# Nanobody substitutions at a mixed surface of a type II methyltransferase

The site considered here on a type II methyltransferase sets leucine, methionine and phenylalanine side chains among glutamates, on a surface built largely from helices and loops. A binder has to cover the nonpolar groups without leaving the nearby carboxylates stripped of water and short of partners.

Target sequence: MTKLYNGDCRTIIKDIKPENCIVVTDPPFNVGYHYNSYSDNMAEADYYKMLDEVLSGQFVIIHYPESIYKLAIHKRQAPEKVVSWVYNSNTGKQHRDIAFFNIKPDFSKVRQPYKNPDDKRIAERIRGGAEGAKLYDWWEINQVKNVSKEKTEHPCQMPLEVMMNIIGILPEGYTILDPFMGSGTTGEACRLLERDFIGIELDRKYFKIAKNRIESLLF

Starting nanobody (VHH): QVQLVESGGGLVQAGGSLRLSCAASGLIFSDHHVGWFRQAPGKEREFVAAIYLLNVARYADSVKGRFTISRDNSKNTQYLQMNSLKPEDTAVYYCAAGSRSSSVALDTFDYWGQGTQVTVSS

In silico complex, binder last:
Amino acid sequence: MTKLYNGDCRTIIKDIKPENCIVVTDPPFNVGYHYNSYSDNMAEADYYKMLDEVLSGQFVIIHYPESIYKLAIHKRQAPEKVVSWVYNSNTGKQHRDIAFFNIKPDFSKVRQPYKNPDDKRIAERIRGGAEGAKLYDWWEINQVKNVSKEKTEHPCQMPLEVMMNIIGILPEGYTILDPFMGSGTTGEACRLLERDFIGIELDRKYFKIAKNRIESLLF
Amino acid sequence: QVQLVESGGGLVQAGGSLRLSCAASGLIFSDHHVGWFRQAPGKEREFVAAIYLLNVARYADSVKGRFTISRDNSKNTQYLQMNSLKPEDTAVYYCAAGSRSSSVALDTFDYWGQGTQVTVSS
């Protein structure tokens, strides 16, 4: 089941009252809350109030570490687990964190190739039928580049591999809710992993991009 | 230089089986989405099967339950096992690979083999 909505996520969530969900999202970076602010504290406080309203219960947030710390301070709650996502960038911001709140992810649900298959101990595991190592809690995954075929017209498109890993380690039986779905990478990953998905995007142009992307999958 | 080479095509009776192979050089299949497409005369190329990230296999509805895609990373080779073949499966079958960071939408496969003919006689 896939349901896509164009509109304000707070309004839509109140209307549809989704049950049995895990929120998974890469929220906007202060775009809608900086209009007439003469103080970063005022705009920042409104931003984290909005995030607190949307991110409750079981959720996963992808953001810069400093922003995740500020959210945790606002909620007076630490995440259960944090994954480090690192990548090359020509800026001073070369990583983001993936924070799991009220969720215990199971890294054994995703396998990755052993890094040292010729090591005697590792070779014995492979001969015994092991399919690889547990997924690490740090990931080196390049960002989507402007010239790549994966790139859509969305300025902040998430790599598919990041979303596949996140969803792959989450508990089964929950609908994945992305209240800021952007270009729809979370929805694409949900289609691949056969997870129920609810996606919400305020911007009409980005909503059309996401809808087309999710609906044009070859399967 | 990337090269994908298909083999295993041929003529087979309806109800029979074939196994297609595709060996790669110049790229590593385990780092890519891998797949099979086919094209019958006068028709557009259509999706058959793919293995995406996390070893997720997906199939076109027309082949589900009859075809199985697999990959042997130690040999850098992918396979398509085709069972219960029908005359409508007659086509040129293409091996393909795409970047693992790509969307899984229609045009994400960058590398293509030359194709191998599969003909199913009634």
């Amino acid at each position: 089941m896939t349901k896509l909505y164009n509109g304000d996520c707070r309004t839509i969530i109140k209307d549809i009252k989704p049950e049995n969900c895990i929120v998974v999202t890469d929220p906007p970076f202060n775009v809608g809350y900086h209009y007439n602010s003469y103080s970063d504290n005022m705009a920042e406080a409104d931003y984290y109030k909005m995030l607190d309203e949307v991110l409750s219960g079981q959720f996963v947030i992808i953001h810069y570490p400093e922003s995740i710390y500020k959210l945790a301070i606002h909620k007076r709650q630490a995440p259960e687990k944090v994954v480090s996502w690192v990548y090359n960038s020509n800026t001073g911001k070369q990583h983001r964190d993936i924070a799991f709140f009220n969720i215990k992810p199971d890294f054994s649900k995703v396998r990755q190739p052993y890094k040292n298959p010729d090591d005697k101990r590792i070779a014995e595991r492979i001969r015994g039928g092991a399919e690889g190592a547990k997924l690490y809690d740090w990931w080196e995954i390049n960002q989507v580049k402007n010239v790549s075929k994966e790139k859509t017209e969305h300025p902040c498109q998430m790599p598919l591999e990041v979303m596949m890993n996140i969803i792959g380690i989450l508990p089964e039986g929950y609908t994945i809710l992305d209240p800021f779905m952007g270009s729809g990478t979370t929805g694409e990953a949900c289609r691949l992993l056969e997870r129920d998905f609810i996606g919400i995007e305020l911007d009409r142009k980005y909503f059309k991009i996401a809808k087309n992307r999710i609906e044009s999958l070859l399967f | 230089q990337v090269q994908l080479v298909e083999s295993g095509g041929g003529l087979v009776q309806a109800g029979g089986s074939l196994r297609l192979s595709c060996a790669a050089s110049g790229l590593i299949f385990s780092d890519h989405h891998v797949g099979w497409f086919r094209q019958a005369p006068g028709k557009e190329r259509e999706f058959v099967a793919a293995i995406y990230l996390l070893n997720v296999a997906r199939y076109a509805d027309s082949v589900k339950g009859r075809f199985t895609i697999s990959r042997d990373n130690s040999k850098n080779t992918q396979y398509l096992q085709m069972n219960s073949l029908k005359p409508e499966d007659t086509a040129v079958y293409y091996c393909a690979a795409g970047s693992r960071s790509s969307s899984v939408a229609l045009d994400t496969f960058d590398y293509w083999g030359q194709g191998t003919q599969v003909t199913v006689s009634s």

Each chain is numbered sequentially, not by an antibody scheme. All structures and binding outcomes below are predicted, and none is measured. Each mutant is built on and compared with the best design so far, called the template. Substitutions are always in the nanobody.

At the start, the nanobody's CDR2 lies against target L160, E161, M164 and L192 and reaches E194. CDR3 meets target E188, L192 and L217, while framework residues F37 and F47 contact target L218.

## CDR3 and the edge of CDR2

The first mutant combines S102→E and V104→A in CDR3, and predicted binding is improved. S102 only grazes target E150 and L160, whereas the glutamate rests against V144. V104 lies against target E188, L192, L217 and F219 and gives E188 a backbone hydrogen bond, while the alanine makes only light contacts. A smaller residue may let the loop settle more easily, but the effects of the two substitutions cannot be separated. Both enter the template.

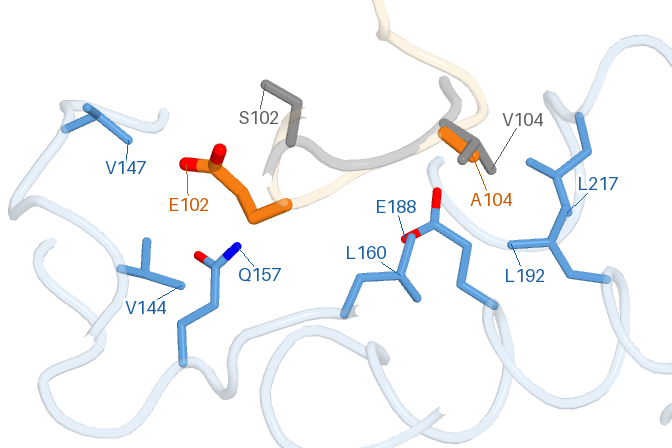
V104→A and S102→E near target V144, L160, E188, L192 and L217, with old side chains in gray, new ones in orange and target residues in blue. Here and below, any dashes link polar atoms that lie close in one sampled model; the description keeps to bonds found in a majority of the models.

With R58→L in CDR2 and S101→I in CDR3, predicted binding is greatly reduced. In the template, R58 forms a salt bridge with target E194, hydrogen-bonds to the L192 backbone and lies against F219, while S101 just brushes L160. The mutant cannot be placed reliably on the target, so its contacts are unknown. Leucine can make neither of the arginine's polar interactions, a plausible cause, although the isoleucine may contribute.

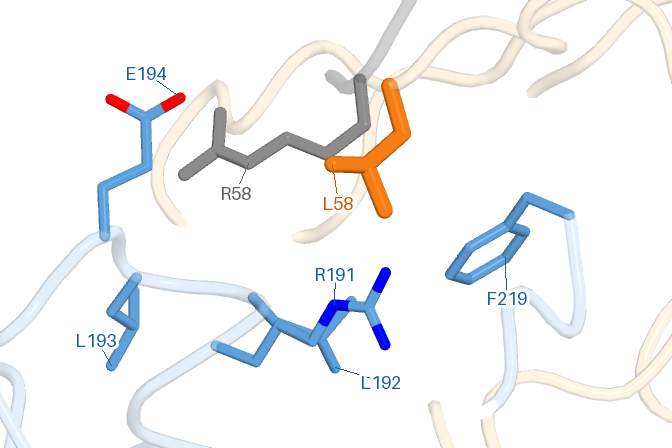
R58→L beside target R191, L192, E194 and F219.

The CDR3 pair E102→A and T108→G comes out ahead in the prediction. Position 102 gives up its contact with target V144 and retains only a slight touch on L160, and the neighbouring S101 now meets target P159. Neither threonine nor glycine at 108 has a persistent target contact. Removing a negative charge near an acidic surface could help, as could the backbone freedom of glycine, but neither is tested alone. Both substitutions are carried forward.

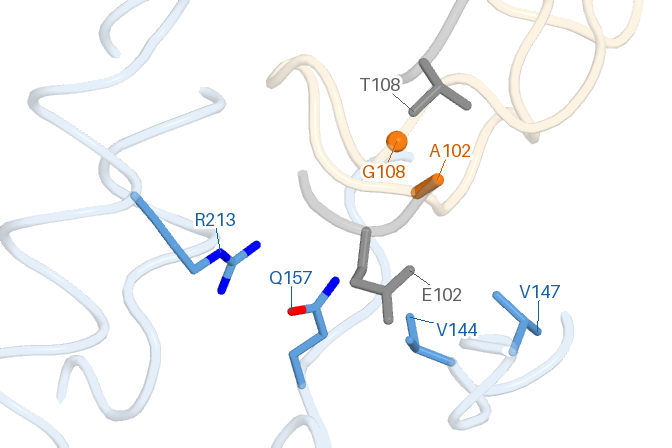
E102→A and T108→G, with target V144, V147, Q157 and R213.

## Contacts with target E194 and E161

On its own, R58→K improves predicted binding. Lysine preserves the salt bridge with target E194, the hydrogen bond to the L192 backbone and the contact with F219. Its chain now lies against L192 in place of E194. The slimmer cation may fit this hydrophobic edge better while still reaching both polar partners. K58 joins the template.

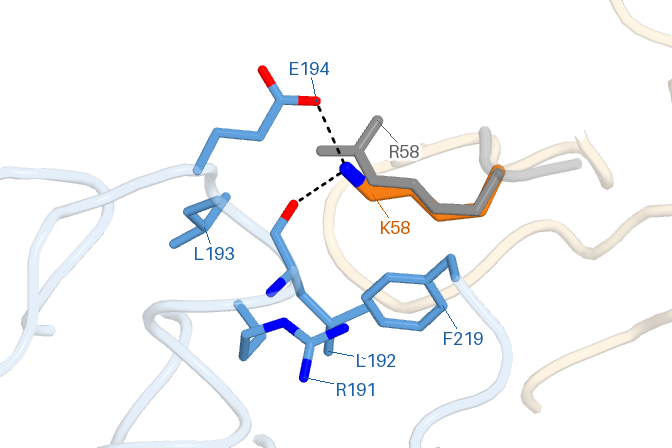
R58→K among target R191, L192, L193, E194 and F219.

The same exchange in CDR3, R100→K, leaves predicted binding essentially unchanged. Both side chains lie along target E161 and form a salt bridge with it, so this contact seems indifferent to the shape of the cation. The template keeps R100.

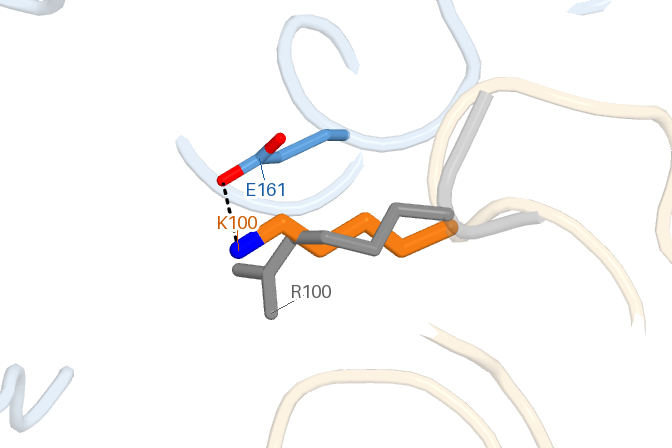
R100→K next to target E161.

A mutant carrying L53→K and K58→V, both in CDR2, falls far behind in the prediction. K53 retains the leucine's contacts with target E161 and M164 and adds a salt bridge to E161. V58 still reaches target F219 but loses the E194 salt bridge and both interactions with L192. This is the second heavy loss involving a nonpolar residue at 58, which suggests that its polar contacts matter, though a cost from placing lysine against M164 cannot be excluded.

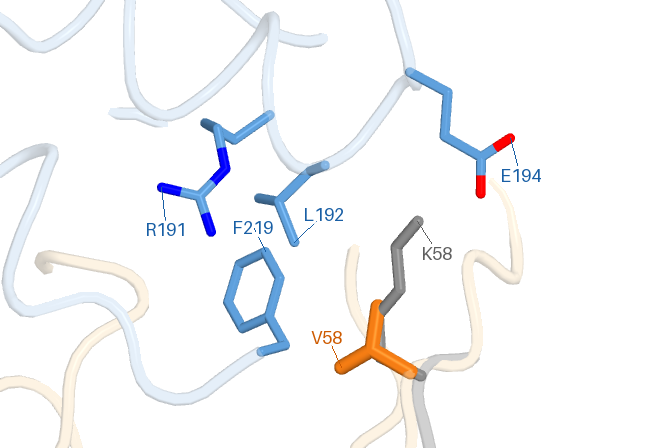
K58→V with target R191, L192, E194 and F219.

## CDR3 around target E188 and L192

Predicted binding is unchanged by D107→E. The aspartate has no lasting contact with the target, and the longer glutamate only skims S216. The same charge on a longer chain appears to matter little at this peripheral position, and D107 stays.

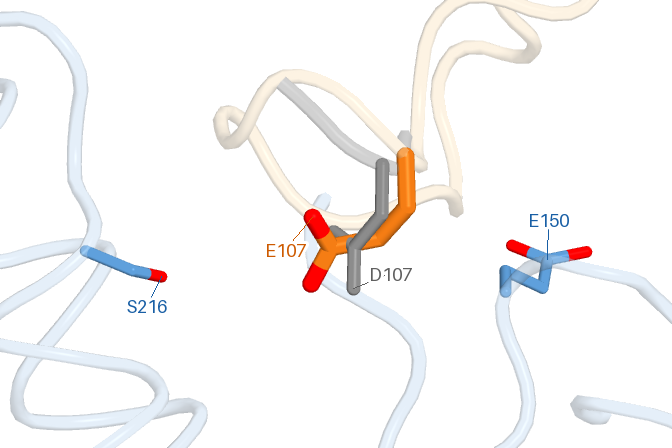
D107→E with target E150 and S216.

Combining S103→A with F109→V sharply reduces predicted binding. The S103 hydroxyl hydrogen-bonds to target E188, whereas alanine has no side-chain donor and scarcely reaches it. The contact between nanobody S101 and target P159 also disappears. Position 109 makes no regular target contact in either form, but the phenylalanine could support the loop from within. The lost hydrogen bond is therefore a likely contributor, not an isolated cause.

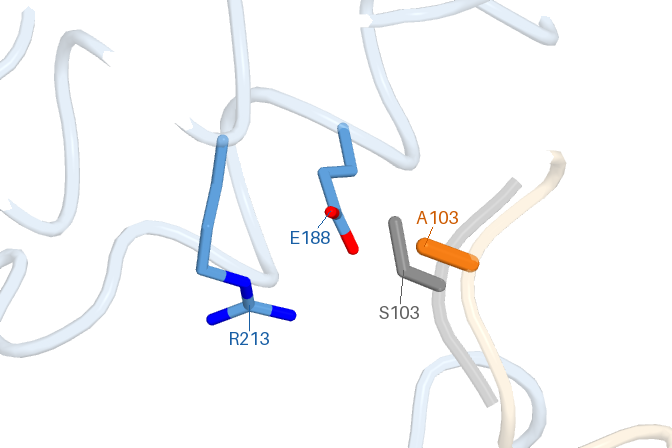
S103→A near target E188 and R213.

L53→I together with A104→Y also comes out well behind in the prediction. Isoleucine keeps the leucine's contacts with target E161 and M164. In the current template A104 sits against target L192 and F219, but tyrosine keeps only F219. Nanobody S101 leaves target P159, and K58 gains a hydrogen bond to the target R191 backbone. These shifts suggest that the ring displaces the loop, although branching at 53 may carry its own cost.

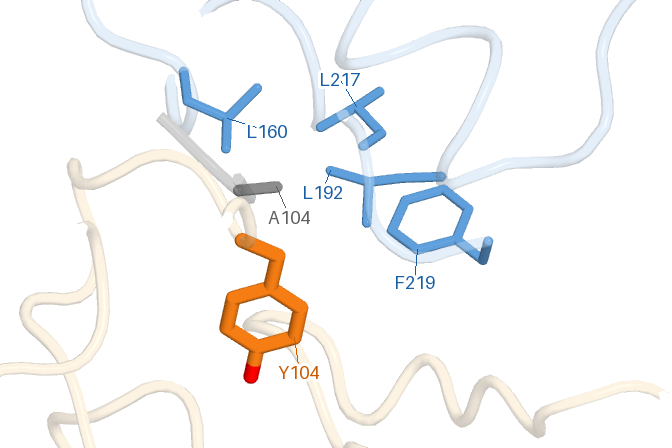
A104→Y among target L160, L192, L217 and F219.

For S101→L with A104→H, predicted binding is again much reduced. Histidine extends beyond the alanine's contacts, hydrogen-bonding to target E188, meeting L217 and pairing backbones with L218. L101 trades target P159 for a backbone hydrogen bond with E150. Further contacts form with target K149, S216 and R191, but nanobody S103 loses its hydrogen bond to E188 and R100 no longer lies along E161. The larger side chains apparently rearrange CDR3, and the new contacts do not make up for it. The template is retained.

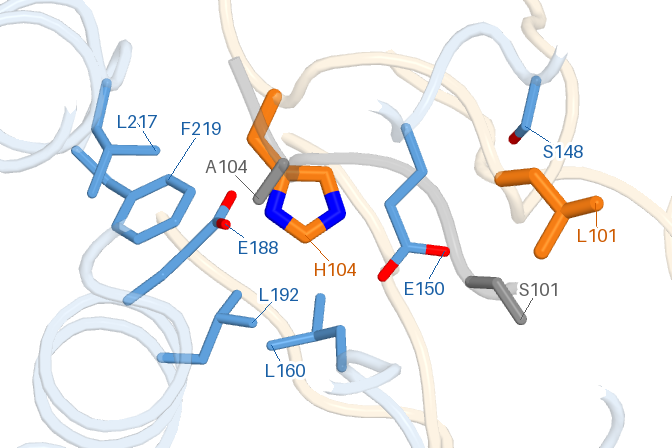
A104→H and S101→L, with target E150, L160, E188, L192, L217 and F219.

## CDR2 against target M164 and L192

The single substitution L53→H comes out ahead in the prediction. Histidine keeps the contacts with target E161 and M164 and adds a hydrogen bond to N165. Elsewhere, nanobody R100 gains a backbone hydrogen bond with E161, and F47 meets target F219 as F37 leaves L218. A flat ring with polar nitrogens plausibly suits this border between a methionine and polar residues, since it can cover the one and bond to the other. H53 is adopted.

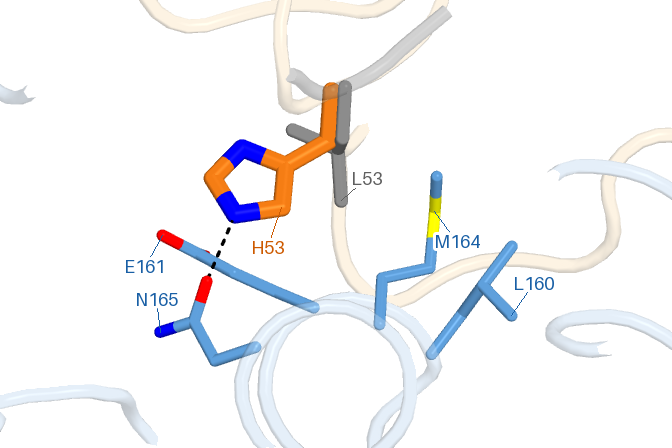
L53→H beside target L160, E161, M164 and N165.

Predicted binding is strongly reduced when Y52→Q is paired with Y59→I in CDR2. Y52 spans target L192 and F219, but glutamine reaches only L192. Isoleucine loses the faint contact of Y59 with F219. Nanobody F47 also leaves F219, while F37 returns to target L218. Poorer coverage of the target's phenylalanine may explain the loss, though the share of each substitution is unknown.

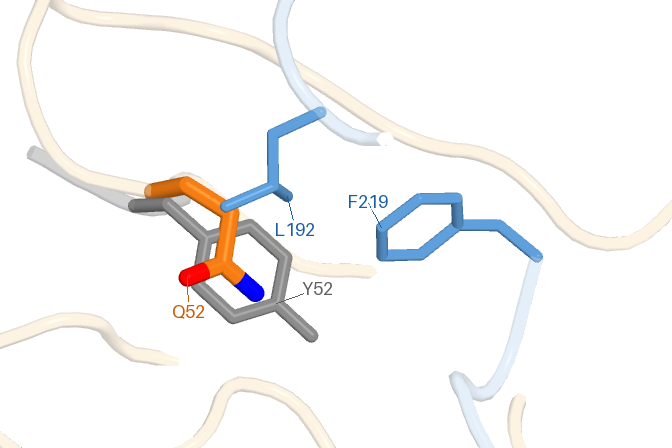
Y52→Q against target L192 and F219.

Y52→N alone puts the design far behind in the prediction. No dependable arrangement of the complex emerges, so the new contacts cannot be described. A short amide offers little of the nonpolar surface that tyrosine presents to target L192 and F219. Both mutants at this position thus point to a need for the aromatic ring, and Y52 remains.

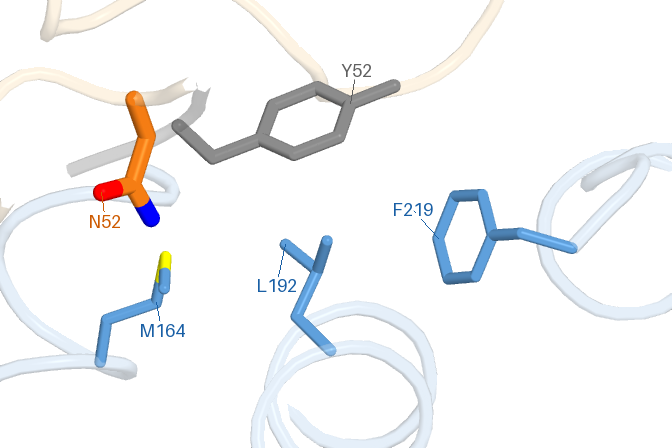
Y52→N near target M164, L192 and F219, with the mutant overlaid on the template's pose.

## The charged flanks of the interface

With K58→R and R100→S, predicted binding is about unchanged. Arginine maintains the lysine's bonds to target E194 and the L192 backbone. Serine loses the salt bridge to target E161 but keeps the backbone hydrogen bond. Among the hydrophobic contacts, nanobody F37 and V56 gain partners while F47 and L54 each lose one. The E161 salt bridge appears dispensable in this setting, and the earlier advantage of lysine at 58 may depend on context or be masked here. Neither substitution is kept.

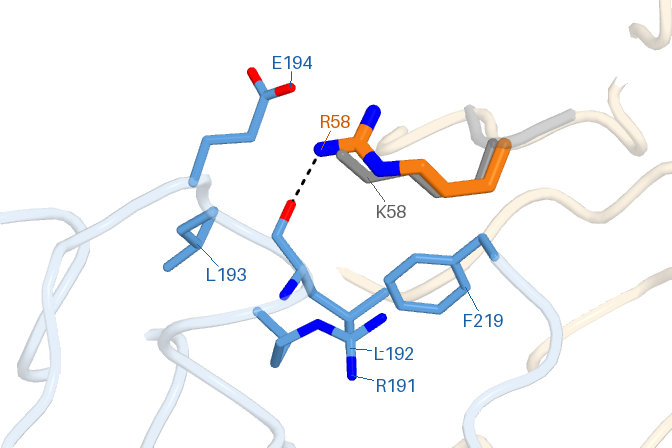
K58→R among target R191, L192, L193, E194 and F219.

Restoring glutamate through A102→E makes no appreciable difference to predicted binding. Alanine grazes target L160, and glutamate adds only glancing contacts with V144 and K145, while nanobody L54 loses target L193. Position 102 seems tolerant, which hints that the earlier gain from E102→A with T108→G owed something to the glycine, although the template has since changed. A102 is retained.

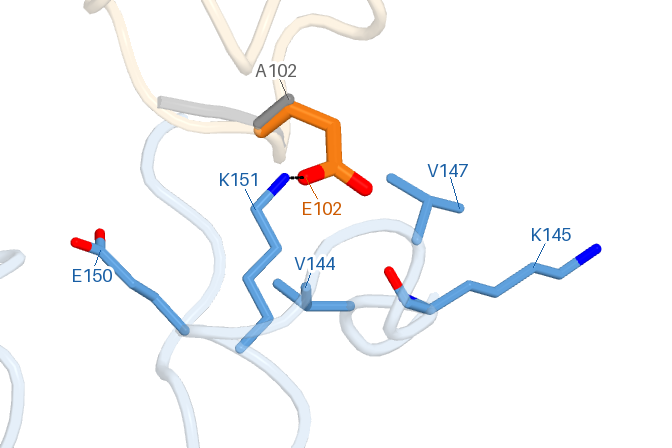
A102→E with target V144, K145, V147, E150 and K151.

S99→H in CDR3 comes out level with the template in the prediction. Serine has no consistent target contact, whereas histidine rests on V147. Nanobody S101 gains a hydrogen bond to target E161, and F37 and V56 gain contacts as F47 loses one. The contacts do not explain why these additions bring no benefit, and S99 stays.

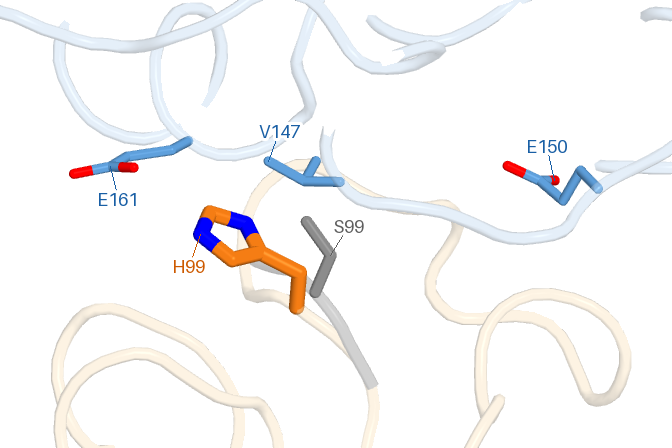
S99→H near target V147, E150 and E161.

## The whole interface

The best design is the template established by L53→H. It differs from the start by L53→H, R58→K, S102→A, V104→A and T108→G. Its predicted binding is greatly improved over the starting nanobody, and its interface is modelled with confidence.

Best design: QVQLVESGGGLVQAGGSLRLSCAASGLIFSDHHVGWFRQAPGKEREFVAAIYHLNVAKYADSVKGRFTISRDNSKNTQYLQMNSLKPEDTAVYYCAAGSRSASAALDGFDYWGQGTQVTVSS

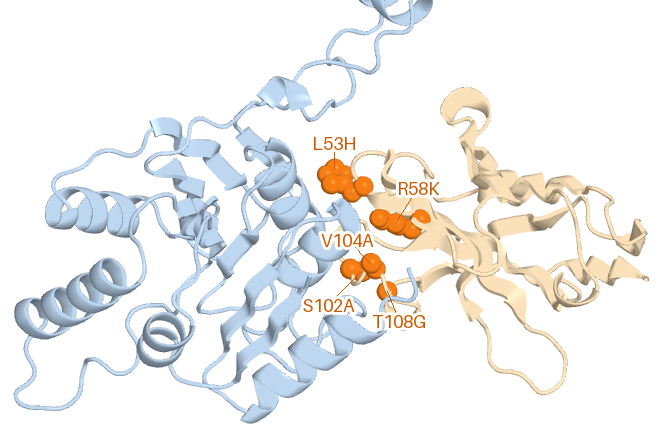
The final complex, with the target in pale blue, the nanobody in pale orange and side chains that differ from the start as orange spheres.

The predictions favor a binder that covers the target's hydrophobic residues and satisfies the polar groups around them. In CDR2, this means an aromatic residue at 52 over target L192 and F219, and histidine at 53 against M164, bonded to N165. Position 58 favors a long cation, with lysine ahead in the direct comparison, that reaches both target E194 and the L192 backbone. Nanobody L54 and F47 complete the cover, on target V110, M164 and L193 and on F219 respectively, though neither is varied here.

In CDR3 the predictions favor small side chains, with support coming from paired substitutions. S101 lies by target P159 and L160, S103 donates a hydrogen bond to E188, and A104 sits against L192 with its backbone bonded to E188. Position 100 holds target E161 through a backbone bond that survives loss of the side-chain charge, and positions 99, 102 and 107 tolerate the alternatives tried.

The changes to avoid are a small amide at 52 and, on the evidence of double mutants, nonpolar residues at 58, loss of the hydroxyl at 103 and bulky groups at 101 or 104. Extra contacts offer little predicted benefit when they displace those that hold the loops on the target.